# Substitutions in a minibinder for a Burkholderiaceae calcium-binding protein

The target is a calcium-binding protein from Burkholderiaceae.

Target sequence: MATSAVDAKREHRITMEIVVDTYTAEECATAWYCYLEDQLAFPFKARVRQAMTASPLHIGESVTVIALAHDQLCRHAIFVVVRHGTREIVVPLAQLVPVASNRNTREAVADWHYWHDHGYSF

Starting binder: VELSPEELLERARRELEYRAERGLVPAARRLQRELRAAGLDSAEVNRLAVRFIRESFRRFREAQ

Structure prediction before any mutation:
């Protein structure tokens, strides 16, 4: 059970609206992908919150998130295309926190962070 | 004349018939845009999109 009113609302949105009644990893991954694509307002600026071995980004760096990666790349986790300097690279959405974005974008990324940080998978 | 949510779902189902499983995400995304254009809020849009996704995967399994 969530420990706060915000956590309870987020748990409800995830379990009852985003992935409700999905049975398979494919269903769950597709539901997440379409939810995030619908809610995220691209482009948005983000800051790196976590270092990851496969990603060249360092904590505190700023990037511009320009799109979700192709759905076939998101079969096990959600990835995004970011602009970093002169390059466009693909990094995990879990690595990033939106900066100065609209509420829908902030809430949708927070939903994904909740899923990822609590060890859920698909 | 605007289509009802159920009419929009049926249109998405027809689109998917032409594209098979590889067309699922494009069809679901178009459905979401059409539902928002019809005035549904984000929670309603998501619930209907998930319903469509689940029905589509069920049909793919049953067709085997």
């Amino acid at each position: 059970m969530a420990t706060s009113a915000v956590d309870a609302k987020r748990e409800h949105r995830i379990t009852m609206e985003i992935v409700v009644d999905t049975y398979t990893a494919e269903e769950c991954a597709t539901a997440w992908y379409c939810y995030l694509e619908d809610q995220l307002a691209f482009p948005f600026k983000a800051r790196v919150r976590q270092a990851m071995t496969a990603s060249p980004l360092h904590i505190g760096e700023s990037v511009t998130v320009i799109a979700l990666a192709h759905d076939q790349l998101c079969r096990h986790a959600i990835f995004v295309v970011v602009r970093h300097g002169t390059r466009e690279i693909v990094v995990p959405l879990a690595q990033l926190v939106p900066v100065a974005s609209n509420r829908n974008t902030r809430e949708a990324v927070a939903d994904w962070h909740y899923w990822h940080d609590h060890g859920y998978s698909f | 004349v605007e289509l009802s949510p159920e009419e929009l779902l049926e249109r998405a189902r027809r689109e998917l018939e032409y594209r098979a499983e590889r067309g699922l995400v494009p069809a679901a995304r178009r459905l979401q845009r059409e539902l928002r254009a019809a005035g549904l809020d984000s929670a309603e849009v998501n619930r209907l999109a998930v319903r469509f996704i689940r029905e589509s995967f069920r049909r793919f399994r049953e067709a085997q």

Every structure and binding outcome here comes from computed models of the complex, not from measurement.

## L24M and V45F

Is this candidate better, worse or the same as the template, our best design so far? Worse, the prediction says.

In the starting binder, L24 rests against target T30 and V45 only grazes target D38. With both changed, the binder cannot be placed reliably, and neither substitution can be blamed alone. Both are dropped.

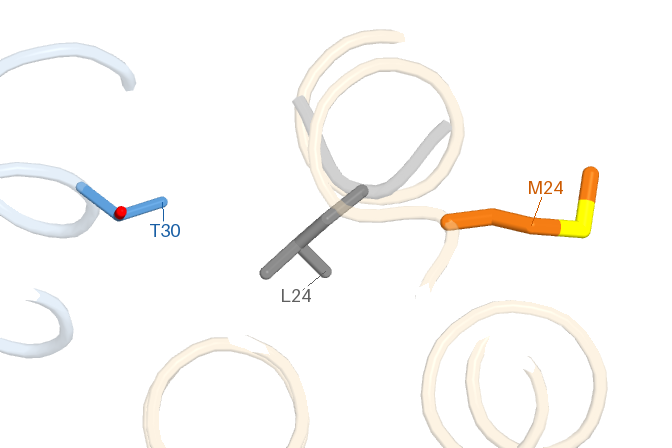
L24M overlaid on the template's pose near target T30, with the old side chain gray, the new one orange and target residues blue. Only one of the repeated predictions is pictured each time, with dashes for its possible hydrogen bonds; a bond that most other predictions lack is treated as absent in the text.

## N46R and F57Y

How does this pair compare with the template? It probably outperforms it, and both substitutions carry forward.

On binder helix 3, R46 gives up asparagine's hydrogen bond to the target's E17 backbone and lies against E17, I18 and Y35. Binder Y57 keeps phenylalanine's packing against target E26, E27 and T30 and adds a hydrogen bond to T30. Arginine's reach and tyrosine's hydroxyl could each explain the gain.

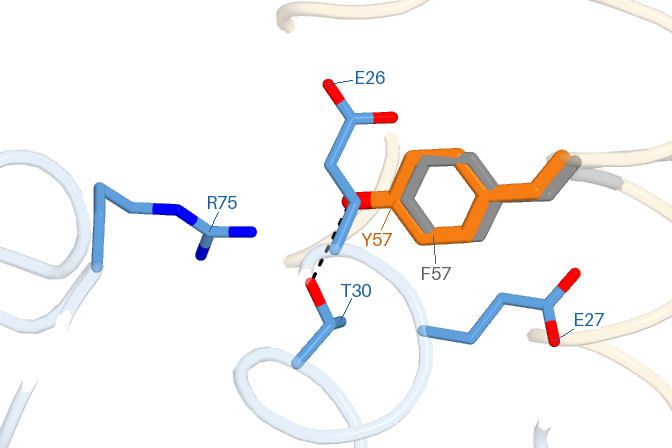
F57Y beside target E26, E27, T30 and R75.

## V50I and Y57I

Keep or toss? Toss, as predicted binding is far worse.

Binder V50 touches target V20, while binder Y57 covers target E26, E27 and T30. The candidate has no dependable docking arrangement. Losing the ring may be costly, but the extra bulk at position 50 could also contribute.

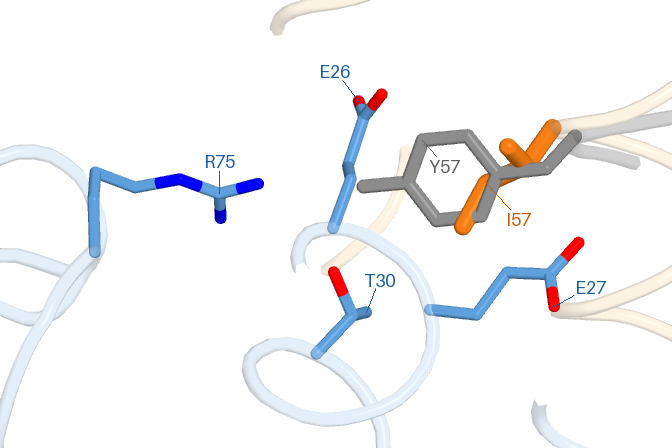
Y57I beside target E26, E27, T30 and R75.

## R54L

Does R54L bind better, worse or the same? About the same in the model, so the template keeps arginine.

Binder R54 touches target D21 and T22, making a salt bridge with D21 and a hydrogen bond to its backbone. Leucine loses both polar links but packs against target D21, T22 and E27, which may compensate.

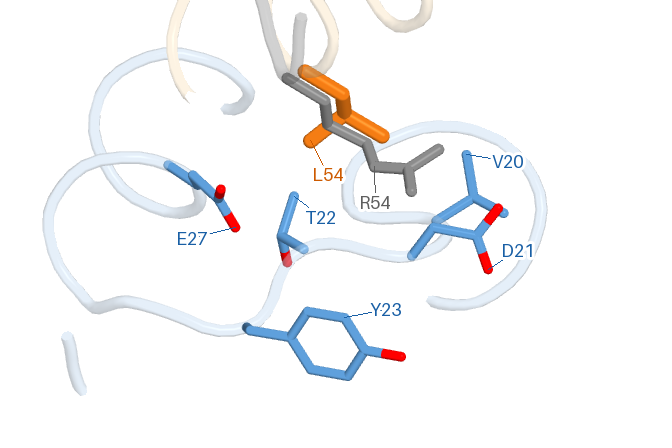
R54L among target D21, T22, Y23 and E27.

## R46F

What does R46F do to the binder? It probably underperforms the template by a wide margin, so R46 stays.

Binder R46 runs along target E17, I18 and Y35, whereas phenylalanine yields no trustworthy complex. Asparagine and arginine both dock here, suggesting that this partly acidic patch suits a polar side chain more than a rigid, oily ring.

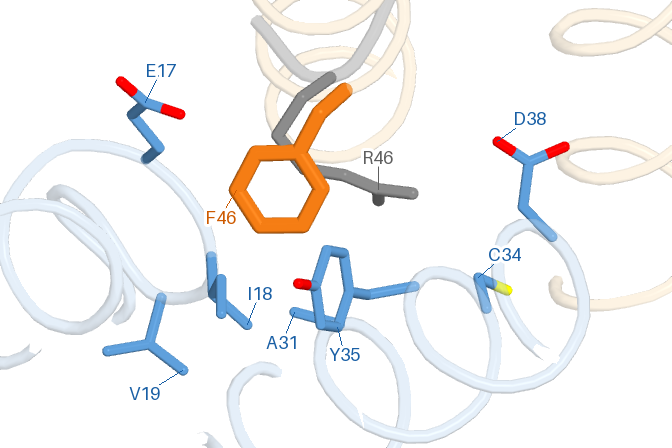
R46F overlaid on the template's pose near target E17, I18, Y35 and D38.

## I53V and R54E

Are these two worth keeping? No, binding is expected to worsen sharply.

Binder I53 sits against target T30 and C34, and binder R54 pairs with target D21. One substitution trims a hydrophobic side chain and the other reverses a charge. The resulting pose is uncertain, and this candidate cannot separate their effects.

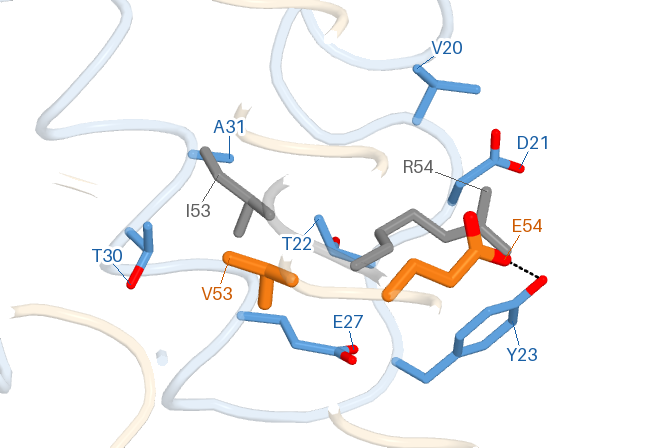
I53V and R54E near target D21, T22, E27 and T30.

## R54E

Is R54E alone better, worse or the same as the template? It is predicted to be far worse and is discarded.

This substitution is enough to leave the binder without a reliable placement. Since leucine is tolerated, losing the salt bridge to target D21 seems an insufficient explanation. More likely, glutamate is repelled by target D21 and E27.

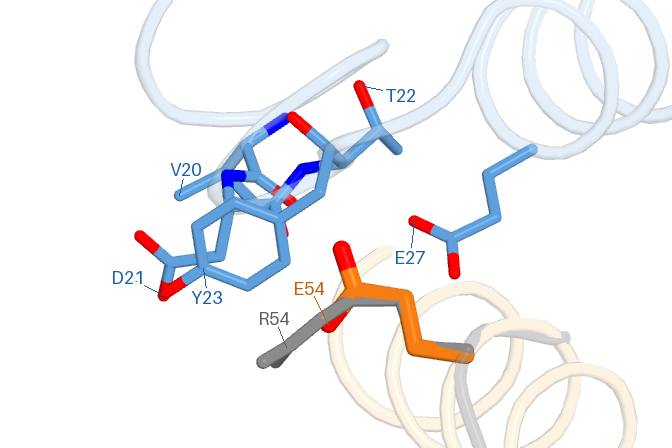
R54E overlaid on the template's pose near target D21, T22 and E27.

## V25F and R29M

How do these helix 2 substitutions fare? They probably fall far short of the template, and neither is kept.

Binder V25 nestles against target Y33, C34 and D71, and binder R29 forms a salt bridge with target E37. No convincing complex emerges after the change. Crowding by the ring, loss of the charge or both could be responsible.

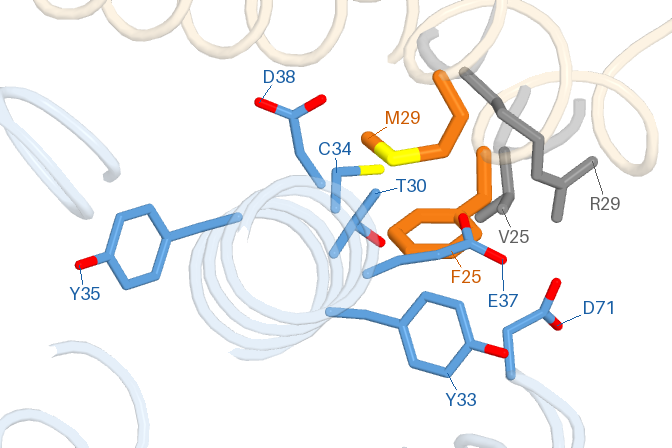
V25F and R29M overlaid on the template's pose near target Y33, C34, E37 and D71.

## Y57N

Keep Y57N or toss it? Toss it, because computed binding drops steeply.

Binder Y57 spans target E26, E27 and T30 and hydrogen-bonds to T30. Asparagine can also form hydrogen bonds, yet it leaves the docking unresolved. Both phenylalanine and tyrosine support a complex, so a broad aromatic surface seems to matter.

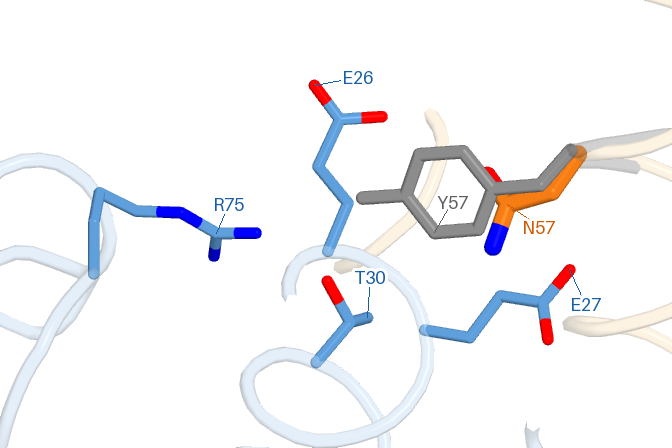
Y57N overlaid on the template's pose near target E26, E27, T30 and R75.

## Q32F

Better, worse or the same with Q32F? Far worse, by prediction, so Q32 stays.

Binder Q32 lies against target C34 and D38. With phenylalanine, the model finds no credible fit. A bulky nonpolar ring may be hard to accommodate beside that aspartate.

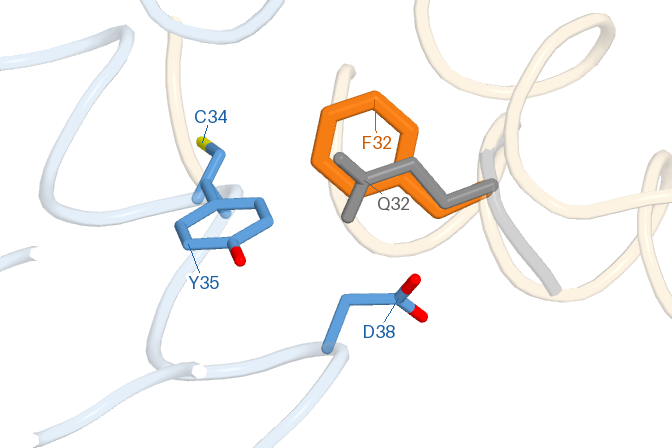
Q32F overlaid on the template's pose near target C34, Y35 and D38.

## Q32K

How does lysine at the same position compare? It probably underperforms the template and is set aside.

Binder K32 adds a salt bridge to target D38 and trades packing against target C34 for a hydrogen bond to its backbone. Elsewhere, binder R46 gains a salt bridge to target E17, and binder R54 loses touch with target T22. These mostly attractive changes do not explain the decline.

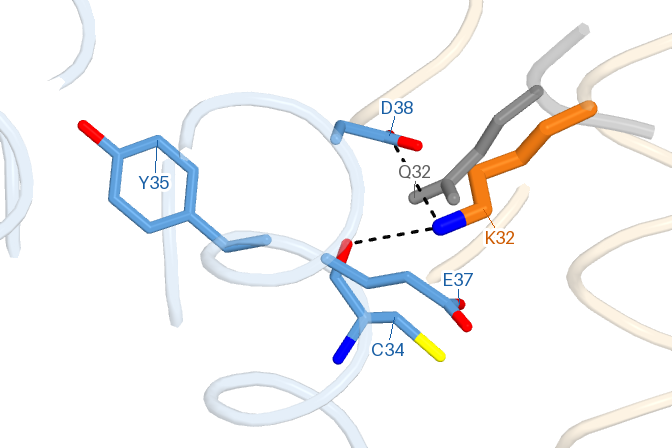
Q32K beside target C34, Y35, E37 and D38.

## V50N

Should V50N stay or go? It stays, since predicted binding improves, and this candidate becomes the template.

Binder V50 simply leans on target V20. Asparagine hydrogen-bonds to the backbone of target I18 and V20 and touches T22, plausibly satisfying exposed polar groups where a helix gives way to a loop. Meanwhile, binder I53 shifts from target C34 to E27, and binder R54 stops packing against target D21 and T22.

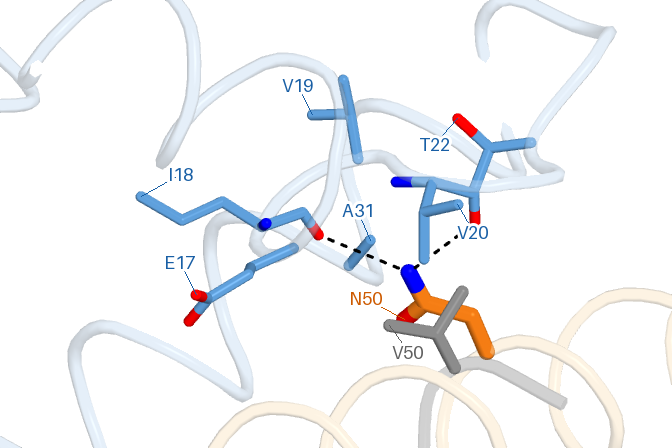
V50N beside target I18, V19, V20 and T22.

## N50I

Is isoleucine better, worse or the same here? Worse in the model, so N50 remains.

Binder I50 packs against target V20, T22 and A31, but its side chain cannot make asparagine's hydrogen bonds. Binder R54 regains packing with target D21, while binder I53 loses target E27. Hydrophobic contact appears to be a poor exchange for bonds to the target's backbone.

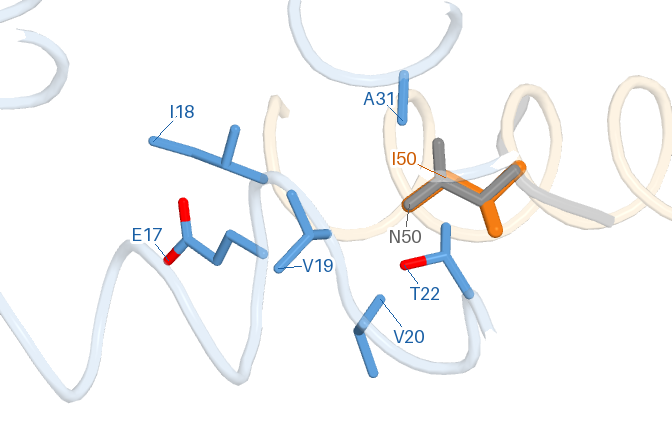
N50I beside target I18, V20, T22 and A31.

## R22P

What is the effect of R22P? It probably outperforms the template and carries forward.

Binder position 22 lies in the loop before helix 2, where neither arginine nor proline makes lasting contact with the target. Binder I53 loses its contact with target E27, which does not explain a gain. Proline might stiffen the loop and help position the helix, but that is conjecture.

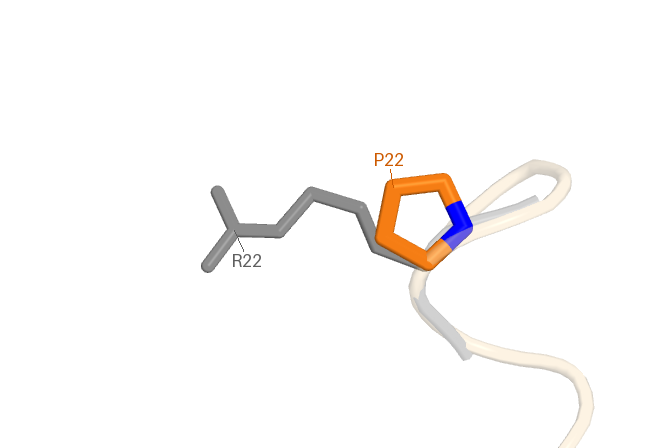
R22P, with no target residue close enough to be drawn.

## I53M

Keep or toss I53M? Toss, since modelled binding is much worse.

Binder I53 now touches target T30, and methionine extends that contact to A31 and C34. However, binder Q32 loses its packing against target D38, and binder R61 its salt bridge with target E27. The longer side chain may disturb how both helices sit.

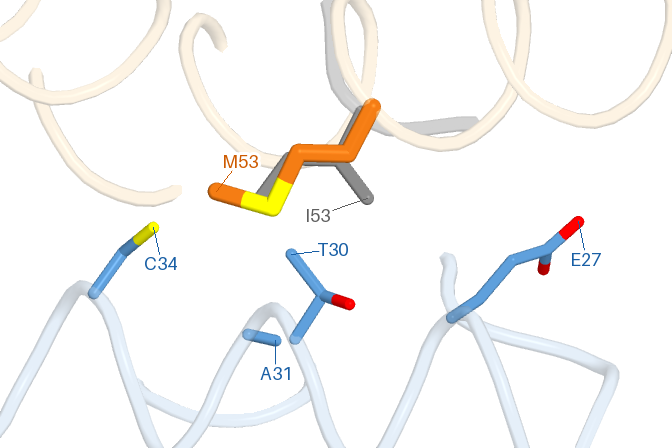
I53M beside target E27, T30, A31 and C34.

## N50I with P22 in place

Is N50I better, worse or the same on this newer template? Far worse, the prediction says, and N50 stays.

Isoleucine packs against target V19 and V20, giving up the backbone hydrogen bonds to target I18 and V20. Binder R46 and R54 gain hydrogen bonds to the backbone of target A31 and D21, respectively, while binder A43 loses target E17. Again, the new contacts seem unable to replace asparagine's.

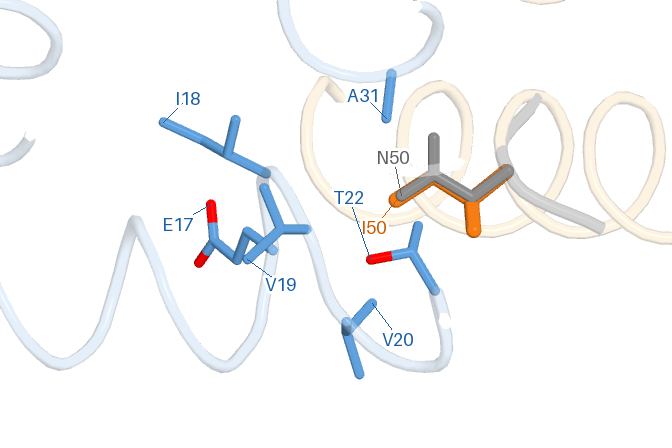
N50I beside target I18, V19, V20 and T22.

## A28V

How does A28V measure up? It probably outperforms the template and is kept.

On binder helix 2, A28 only brushes target C34, whereas valine packs against it, likely filling a small gap. Binder I53 also regains target E27, and binder R54 hydrogen-bonds to the target's D21 backbone, although binder R61 loses its salt bridge to target E27.

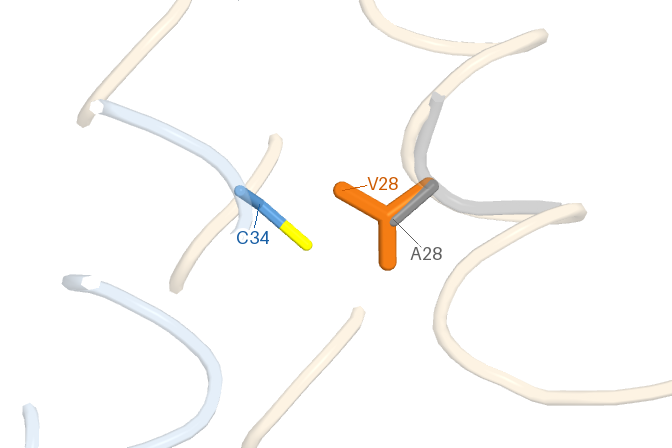
A28V beside target C34.

## What this target wants from a binder

The best design carries R22P, A28V, N46R, V50N and F57Y. It is predicted to bind far better than the start, with a confidently modelled interface.

Final binder: VELSPEELLERARRELEYRAEPGLVPAVRRLQRELRAAGLDSAEVRRLANRFIRESYRRFREAQ

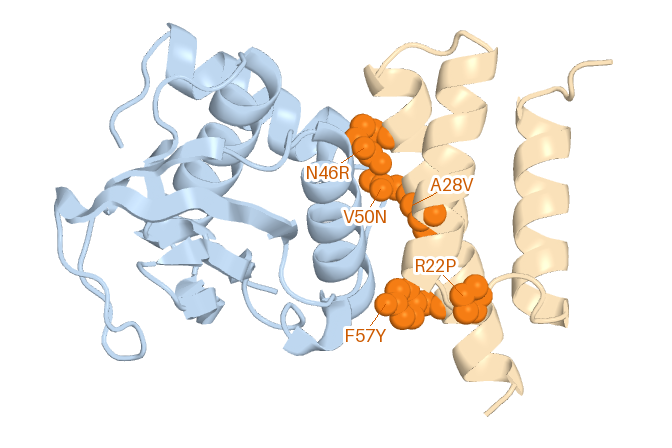
The final complex, with the target pale blue, the binder pale orange and side chains that differ from the start as orange spheres.

The predictions favor a compact hydrophobic center, with binder L24, V25, V28 and I53 covering the target helix around T30, A31, Y33 and C34. Modest growth helps at binder position 28, but a longer side chain hurts at 53.

Beside that center, they favor asparagine at binder position 50 to bond with the backbone of target I18 and V20. Binder position 57 suits an aromatic ring over target E26, E27 and T30, and the final tyrosine also hydrogen-bonds to target T30 and R75. Glutamine is preferred at binder position 32, and proline in the loop at 22.

Around the acidic rim, the modelled binder uses arginines: its R29 pairs with target E37, its R36 and R46 with target D38, and its R61 with target E26. Binder position 54 accepts either arginine or leucine.

In the binder, the predictions argue against glutamate at 54, phenylalanine at 32 or 46, isoleucine at 50 and asparagine at 57. They also disfavor lysine at 32, so even on this acidic surface an extra salt bridge does not guarantee a better design.